# Fitting a helical minibinder to a Fusarium formyl transferase domain

A surface that mixes hydrocarbon side chains, charges and exposed backbone poses a chemical problem: a binder must cover the greasy parts while replacing the water it strips from polar groups. The site considered here, on a formyl transferase C-terminal domain-containing protein from Fusarium, presented such a mixture across strands, loops and a little helix.

Target sequence: MLIQGLRDGVYVPPRQNAGWRAEELSDEQLVHAPKVTKADGRIKWTQWTGDDIVRRVRVLGSVWTHAVNKKGDKKRLIFQDVETISSKDIGNHGAKVRVLEDTGVVLETPIWDQGDGSCAIRALDGSVIRVKKIKEEGKSQRDAIVGLRGYIADD

Starting minibinder: GPEEEVAGLSEAELEELIRQLQALMAELERAMRITAATYAAKQQEVAEGGGRPSPFEEQFLRDTMDNYMSLMRQLAEAMRRYEAARRRLAQFHQ

Computed backbone of the complex, before any changes:
Amino acid sequence: MLIQGLRDGVYVPPRQNAGWRAEELSDEQLVHAPKVTKADGRIKWTQWTGDDIVRRVRVLGSVWTHAVNKKGDKKRLIFQDVETISSKDIGNHGAKVRVLEDTGVVLETPIWDQGDGSCAIRALDGSVIRVKKIKEEGKSQRDAIVGLRGYIADD
Amino acid sequence: GPEEEVAGLSEAELEELIRQLQALMAELERAMRITAATYAAKQQEVAEGGGRPSPFEEQFLRDTMDNYMSLMRQLAEAMRRYEAARRRLAQFHQ
């Protein structure tokens, strides 16, 4: 019976990902290979520039952060439709949102209403992203400034 | 306070808390370095532009200084928690 080799899968495409068939970073799962997880989309405010954040959105579709609302509750905010913009002309109308790192670092992150529903946010290095849509986990997606209204530290 | 936080912890819980506080302090120090560099770079831009900051530049410097001061307060608190945890752990080893 000749077909046995083919049916038994004896020739594994080999070795490209050979150590325990380690998967590349892909949709597939392996015990030994790193996987794209929900944690991969968490914004690292203490490390990332605005360009870093936008690159992650391109790869993952969105990024997210924990933030503290006016009531003091920690919520997960998902940022969608994110781009880098120039910091040159954002103006002085700043409010702040309290964001939380998983290590426990708290940052008061400056934000600016852009007047069209979007919100500009400044990273620690001074670079700026523009966020058009935000989804609070468990709620509908909103224009970014609407979604952040309950999170403004200066209320 | 910090002494109350650690008083009821087991030796293993203290060791884990110490590891977490070390990671927190390292991240705070990194964030402070980035924030200080951002402040210095903006000051340099102001100086190159004639030394008088625009209202935008004044706000930028103020926000960045506020961030730095907040991070410094968080570091000081983390250090107090770390010291309390280290003192408590030492008692287990006496």

All structures and changes in binding came from computation, not experiment. The 94-residue binder met the target with its second and third helices. Each trial mutated the best design so far and was compared with it.

## Trial 1: T35S

Binder T35, in helix 2, only grazed target L124. Its replacement by serine was expected to leave affinity about the same. S35 made the same glancing contact, although the pose shifted, so the missing methyl group probably contributed little. The starting design stayed.

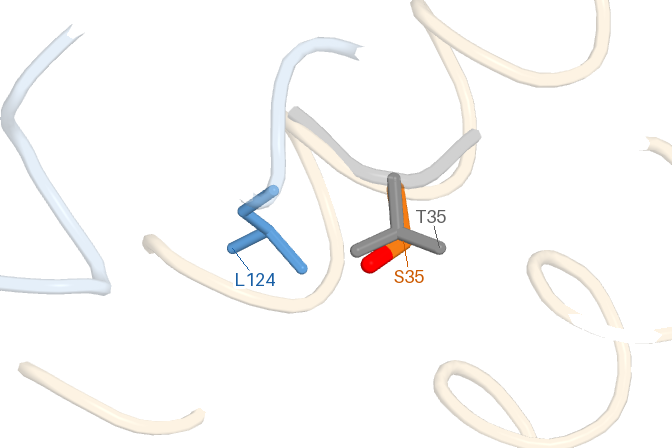
T35S beside target L124, with the old side chain gray, the new one orange and target residues blue. Throughout, dashed lines are the polar contacts of just the one model drawn; a bond that most other predictions lack is treated as absent in the text.

## Trial 2: E27Q+D66E

Binder E27, in helix 2, hydrogen-bonded to target T46 and T103 and touched V105, close to the acidic E101 and D102. Binder D66, in helix 3, formed a salt bridge with target K96. The pair was expected to reduce affinity and was dropped. E66 kept the bridge, while Q27 lost the T103 hydrogen bond and some packing, perhaps outweighing any relief from charge repulsion.

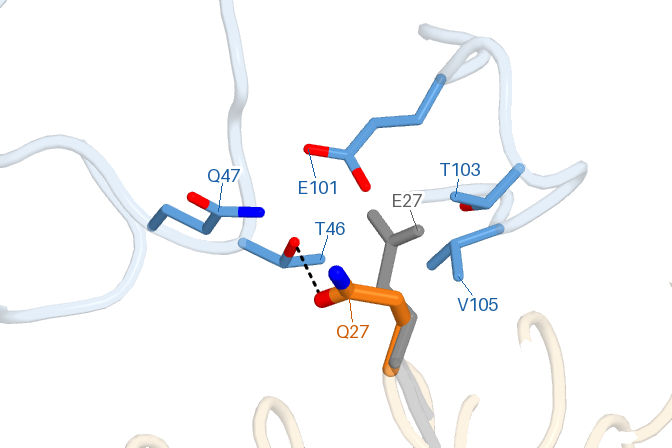
E27Q among target T46, Q47, E101, T103 and V105.

## Trial 3: R30T+F60P

Binder R30 lay against target Q47, and binder F60, in helix 3, against target R122 and G126. A large reduction in affinity was expected, and neither mutation was kept. Both new residues hardly reached the target, and binder D63 lost its salt bridge to target R122. Proline, which lacks a backbone NH, may have disturbed the helix, though its effect was not isolated.

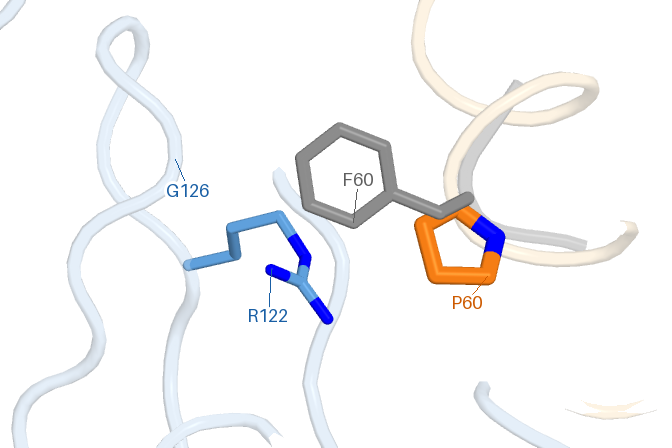
F60P near target R122 and G126.

## Trial 4: K42E+N67Q

Binder K42, in helix 2, had no steady contact, while N67, in helix 3, brushed target E108 and L124. Together these mutations were expected to enhance affinity, and both were carried forward. Q67 packed against target L107, E108 and L124 and hydrogen-bonded to the E108 backbone. Its extra methylene plausibly brought the amide within reach of that strand. E42 had no steady partner here, but the charge reversal may also have helped.

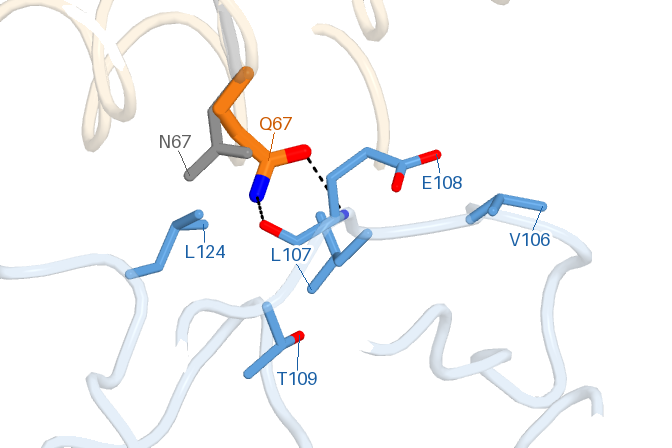
N67Q beside target V106, L107, E108, T109 and L124.

## Trial 5: E27Q

In the updated design, binder E27 hydrogen-bonded to target T46 and rested against T103. On its own, E27Q was expected to reduce affinity, so glutamate stayed. Glutamine retained both interactions, leaving the result unexplained by contacts. A charged carboxylate may simply accept a stronger hydrogen bond than a neutral amide.

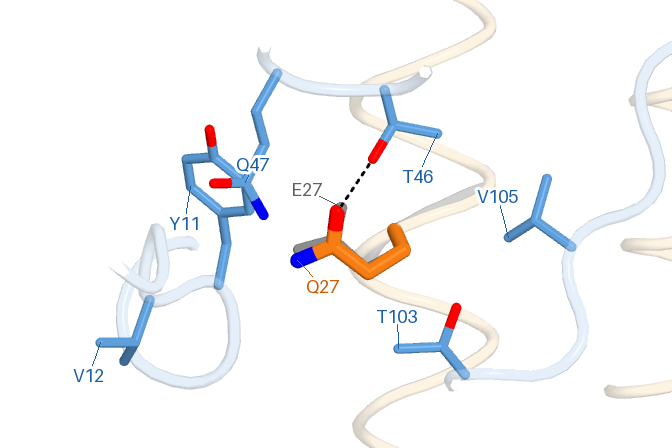
E27Q near target T46, Q47, T103 and V105, with the old binder overlaid on the new pose.

## Trial 6: R30E+F60E

Binder R30 again started against target Q47, and binder F60 against target R122 and G126. Little change in affinity was expected, and the pair was not adopted. E30 had no steady contact, whereas E60 packed against target R122 and formed a salt bridge with it. Charge pairing may have compensated for the lost ring.

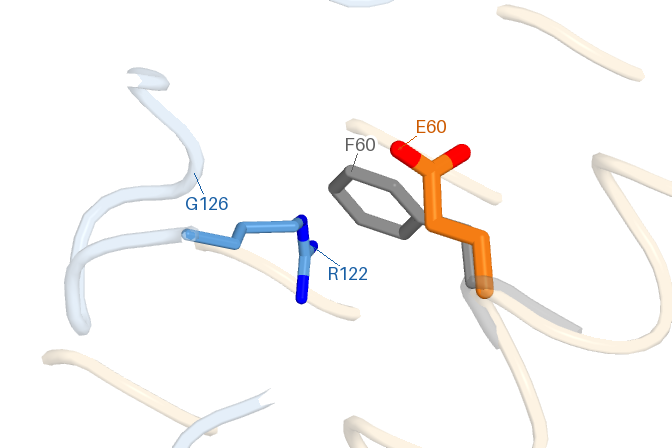
F60E beside target R122 and G126.

## Trial 7: E57Y

Binder E57, in helix 3, made no consistent contact. With tyrosine there, affinity was expected to hold steady, and the mutation was left behind. Y57 only skimmed target S87, probably burying too little surface to matter. Elsewhere, binder E42 paired with target R122 and binder F60 reached target S87 and I90, without a net predicted gain.

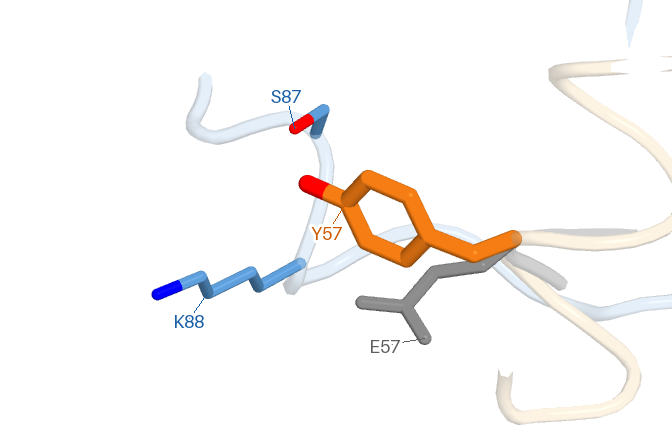
E57Y near target S87 and K88, with the old binder overlaid on the new pose.

## Trial 8: E27K+L28M

Binder E27 engaged target T46 and T103, and its neighbor L28 covered target V105. This combination was expected to reduce affinity sharply and was discarded. K27 gained salt bridges to target E101 and D102 but lost the T46 hydrogen bond, while M28 still touched target V105. Exposed salt bridges may have been poor compensation, or flexible methionine may have fitted less well than leucine.

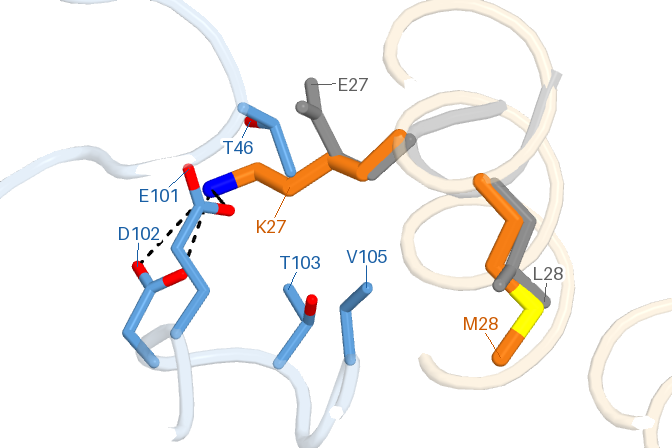
E27K+L28M near target T46, E101, D102, T103 and V105, with the old binder overlaid on the new pose.

## Trial 9: T64Y+Q74E

In helix 3, binder T64 grazed target R122, while binder Q74 packed against target V106 and hydrogen-bonded to its backbone. The mutations were expected to reduce affinity greatly and were rejected. No reliable binding arrangement emerged, so the cause remained uncertain. Tyrosine might have crowded the interface, and glutamate cannot donate a hydrogen bond as glutamine can.

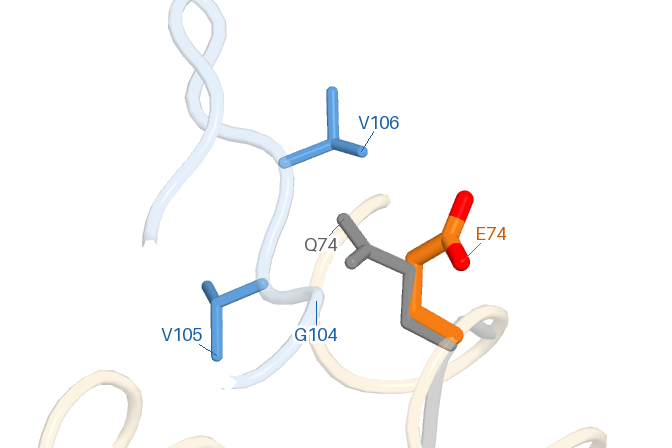
Q74E near target G104, V105 and V106, with the variant placed on the earlier design's pose.

## Trial 10: F56L

Binder F56, in helix 3, lay against target S87 and I90. Leucine was expected to enhance affinity, and this variant became the best design so far. L56 kept only the I90 contact, but binder Q59 now met target W112, binder F60 reached target S87, and binder E42 formed a salt bridge with target R122. The smaller side chain may have let the helices settle more comfortably.

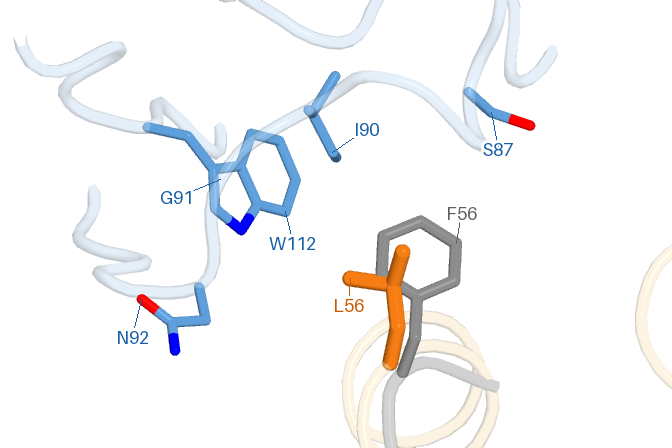
F56L among target S87, I90, G91, N92 and W112.

## Trial 11: D63P

Binder D63, in helix 3, packed against target K96 and P110 and formed a salt bridge with K96. Proline was expected to have little effect on affinity and was not retained. P63 kept the P110 contact, and binder Q59 exchanged packing on target W112 for a hydrogen bond. The lost bridge was apparently dispensable, perhaps because binder D66 also paired with target K96.

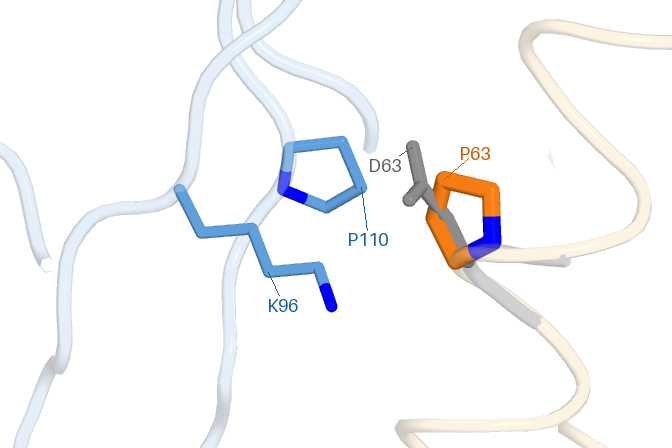
D63P beside target K96 and P110, with the old binder overlaid on the new pose.

## Trial 12: Q67F

Binder Q67 nestled against target L107, E108 and L124, hydrogen-bonding to the E108 backbone. Phenylalanine was expected to reduce affinity severely, so glutamine remained. The variant could not be placed on the target with confidence. Although the leucines offered hydrophobic surface, a ring was probably too bulky and could not satisfy the backbone.

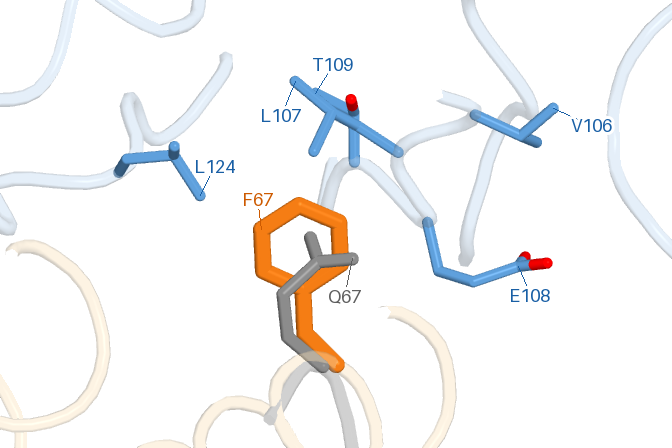
Q67F near target L107, E108 and L124, with the variant placed on the earlier design's pose.

## Trial 13: I34R

Binder I34, in helix 2, packed against target L124 and D125. Affinity was expected to stay roughly level with arginine, which was not taken forward. R34 touched target Q47 and L124 and hydrogen-bonded to the T46 backbone. Its hydrocarbon stem and polar tip seemed to make an even trade for isoleucine's packing.

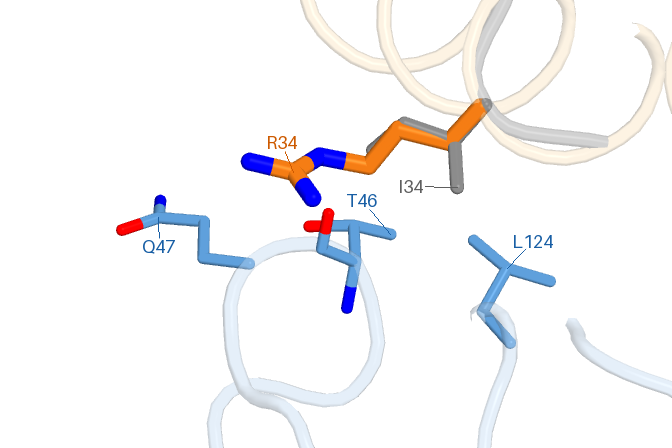
I34R near target T46, Q47 and L124, with the old binder overlaid on the new pose.

## Trial 14: I34R+Q67V

Binder I34 and Q67 both touched target L124, with Q67 also holding the target E108 backbone. A steep reduction in affinity was expected, and the pair was set aside. The modelled complex was too uncertain to show contacts. Because I34R alone was tolerated, Q67V was the likelier cause: valine has neither glutamine's reach nor its amide.

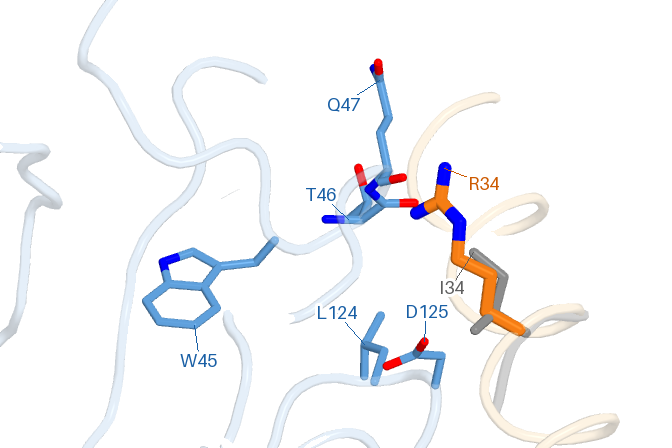
I34R near target T46, Q47, L124 and D125, with the variant placed on the earlier design's pose.

## Trial 15: I34L+E42W

Binder I34 rested on target L124 and D125, and binder E42 paired with target R122. These mutations were expected to reduce affinity and were not kept. L34 preserved isoleucine's contacts, while W42 packed against target R122 and G126. Losing the salt bridge was a plausible cause, although leucine's different shape could have contributed.

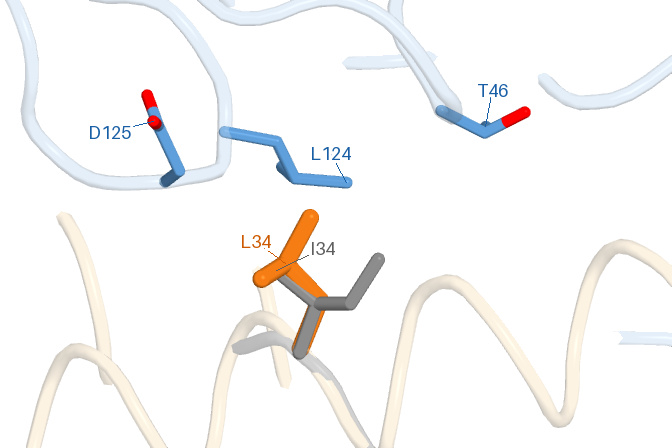
I34L beside target T46, L124 and D125, with the old binder overlaid on the new pose.

## Trial 16: T64D

Binder T64 made only slight contact with target R122. Aspartate was expected to leave affinity essentially unchanged, so threonine stayed. D64 formed a salt bridge with that arginine, and binder Q59 hydrogen-bonded to target W112. With binder E42 already pairing with target R122, another acid may have added little.

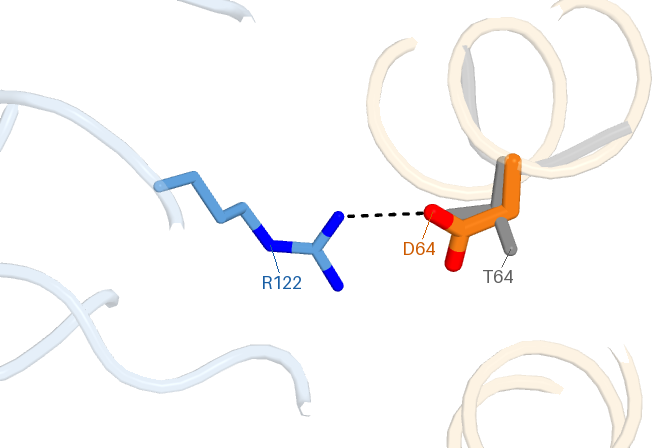
T64D beside target R122.

## What the predictions favor

The best design overall carried K42E+N67Q+F56L. It had a confidently modelled interface and was expected to bind far more strongly than the starting design.

Final sequence: GPEEEVAGLSEAELEELIRQLQALMAELERAMRITAATYAAEQQEVAEGGGRPSPLEEQFLRDTMDQYMSLMRQLAEAMRRYEAARRRLAQFHQ

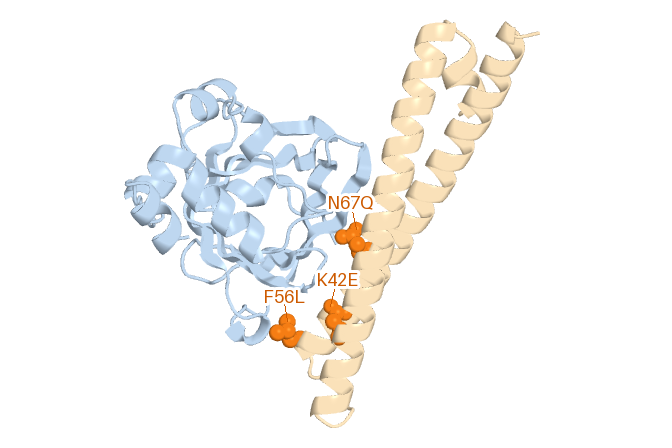
The final complex, with the target pale blue, the binder pale orange and side chains that differ from the start as orange spheres.

The predictions favor polar side chains that reach the target's backbone: binder Q67 at target E108 most clearly, accompanied by binder Q74 at target V106 and binder T38 at target L124. They favor glutamate at binder position 27, facing target T46, and leucine over phenylalanine at binder position 56, facing target I90.

Binder L24 and L28 supplied hydrophobic cover for target V105, while binder I34 packed on target L124 and binder F60 on target I90, W112 and R122, though positions 34 and 60 also tolerated certain charged replacements. Acids met the target's positive charges, with binder E42 at R122 and binder D63 and D66 at K96.

The predictions argue against hydrophobic replacements for binder Q67, against neutralizing binder E27, and against the combinations R30T+F60P, E27K+L28M, T64Y+Q74E and I34L+E42W. They give no reason to add salt bridges for their own sake, since a new charge pair did not reliably enhance predicted affinity.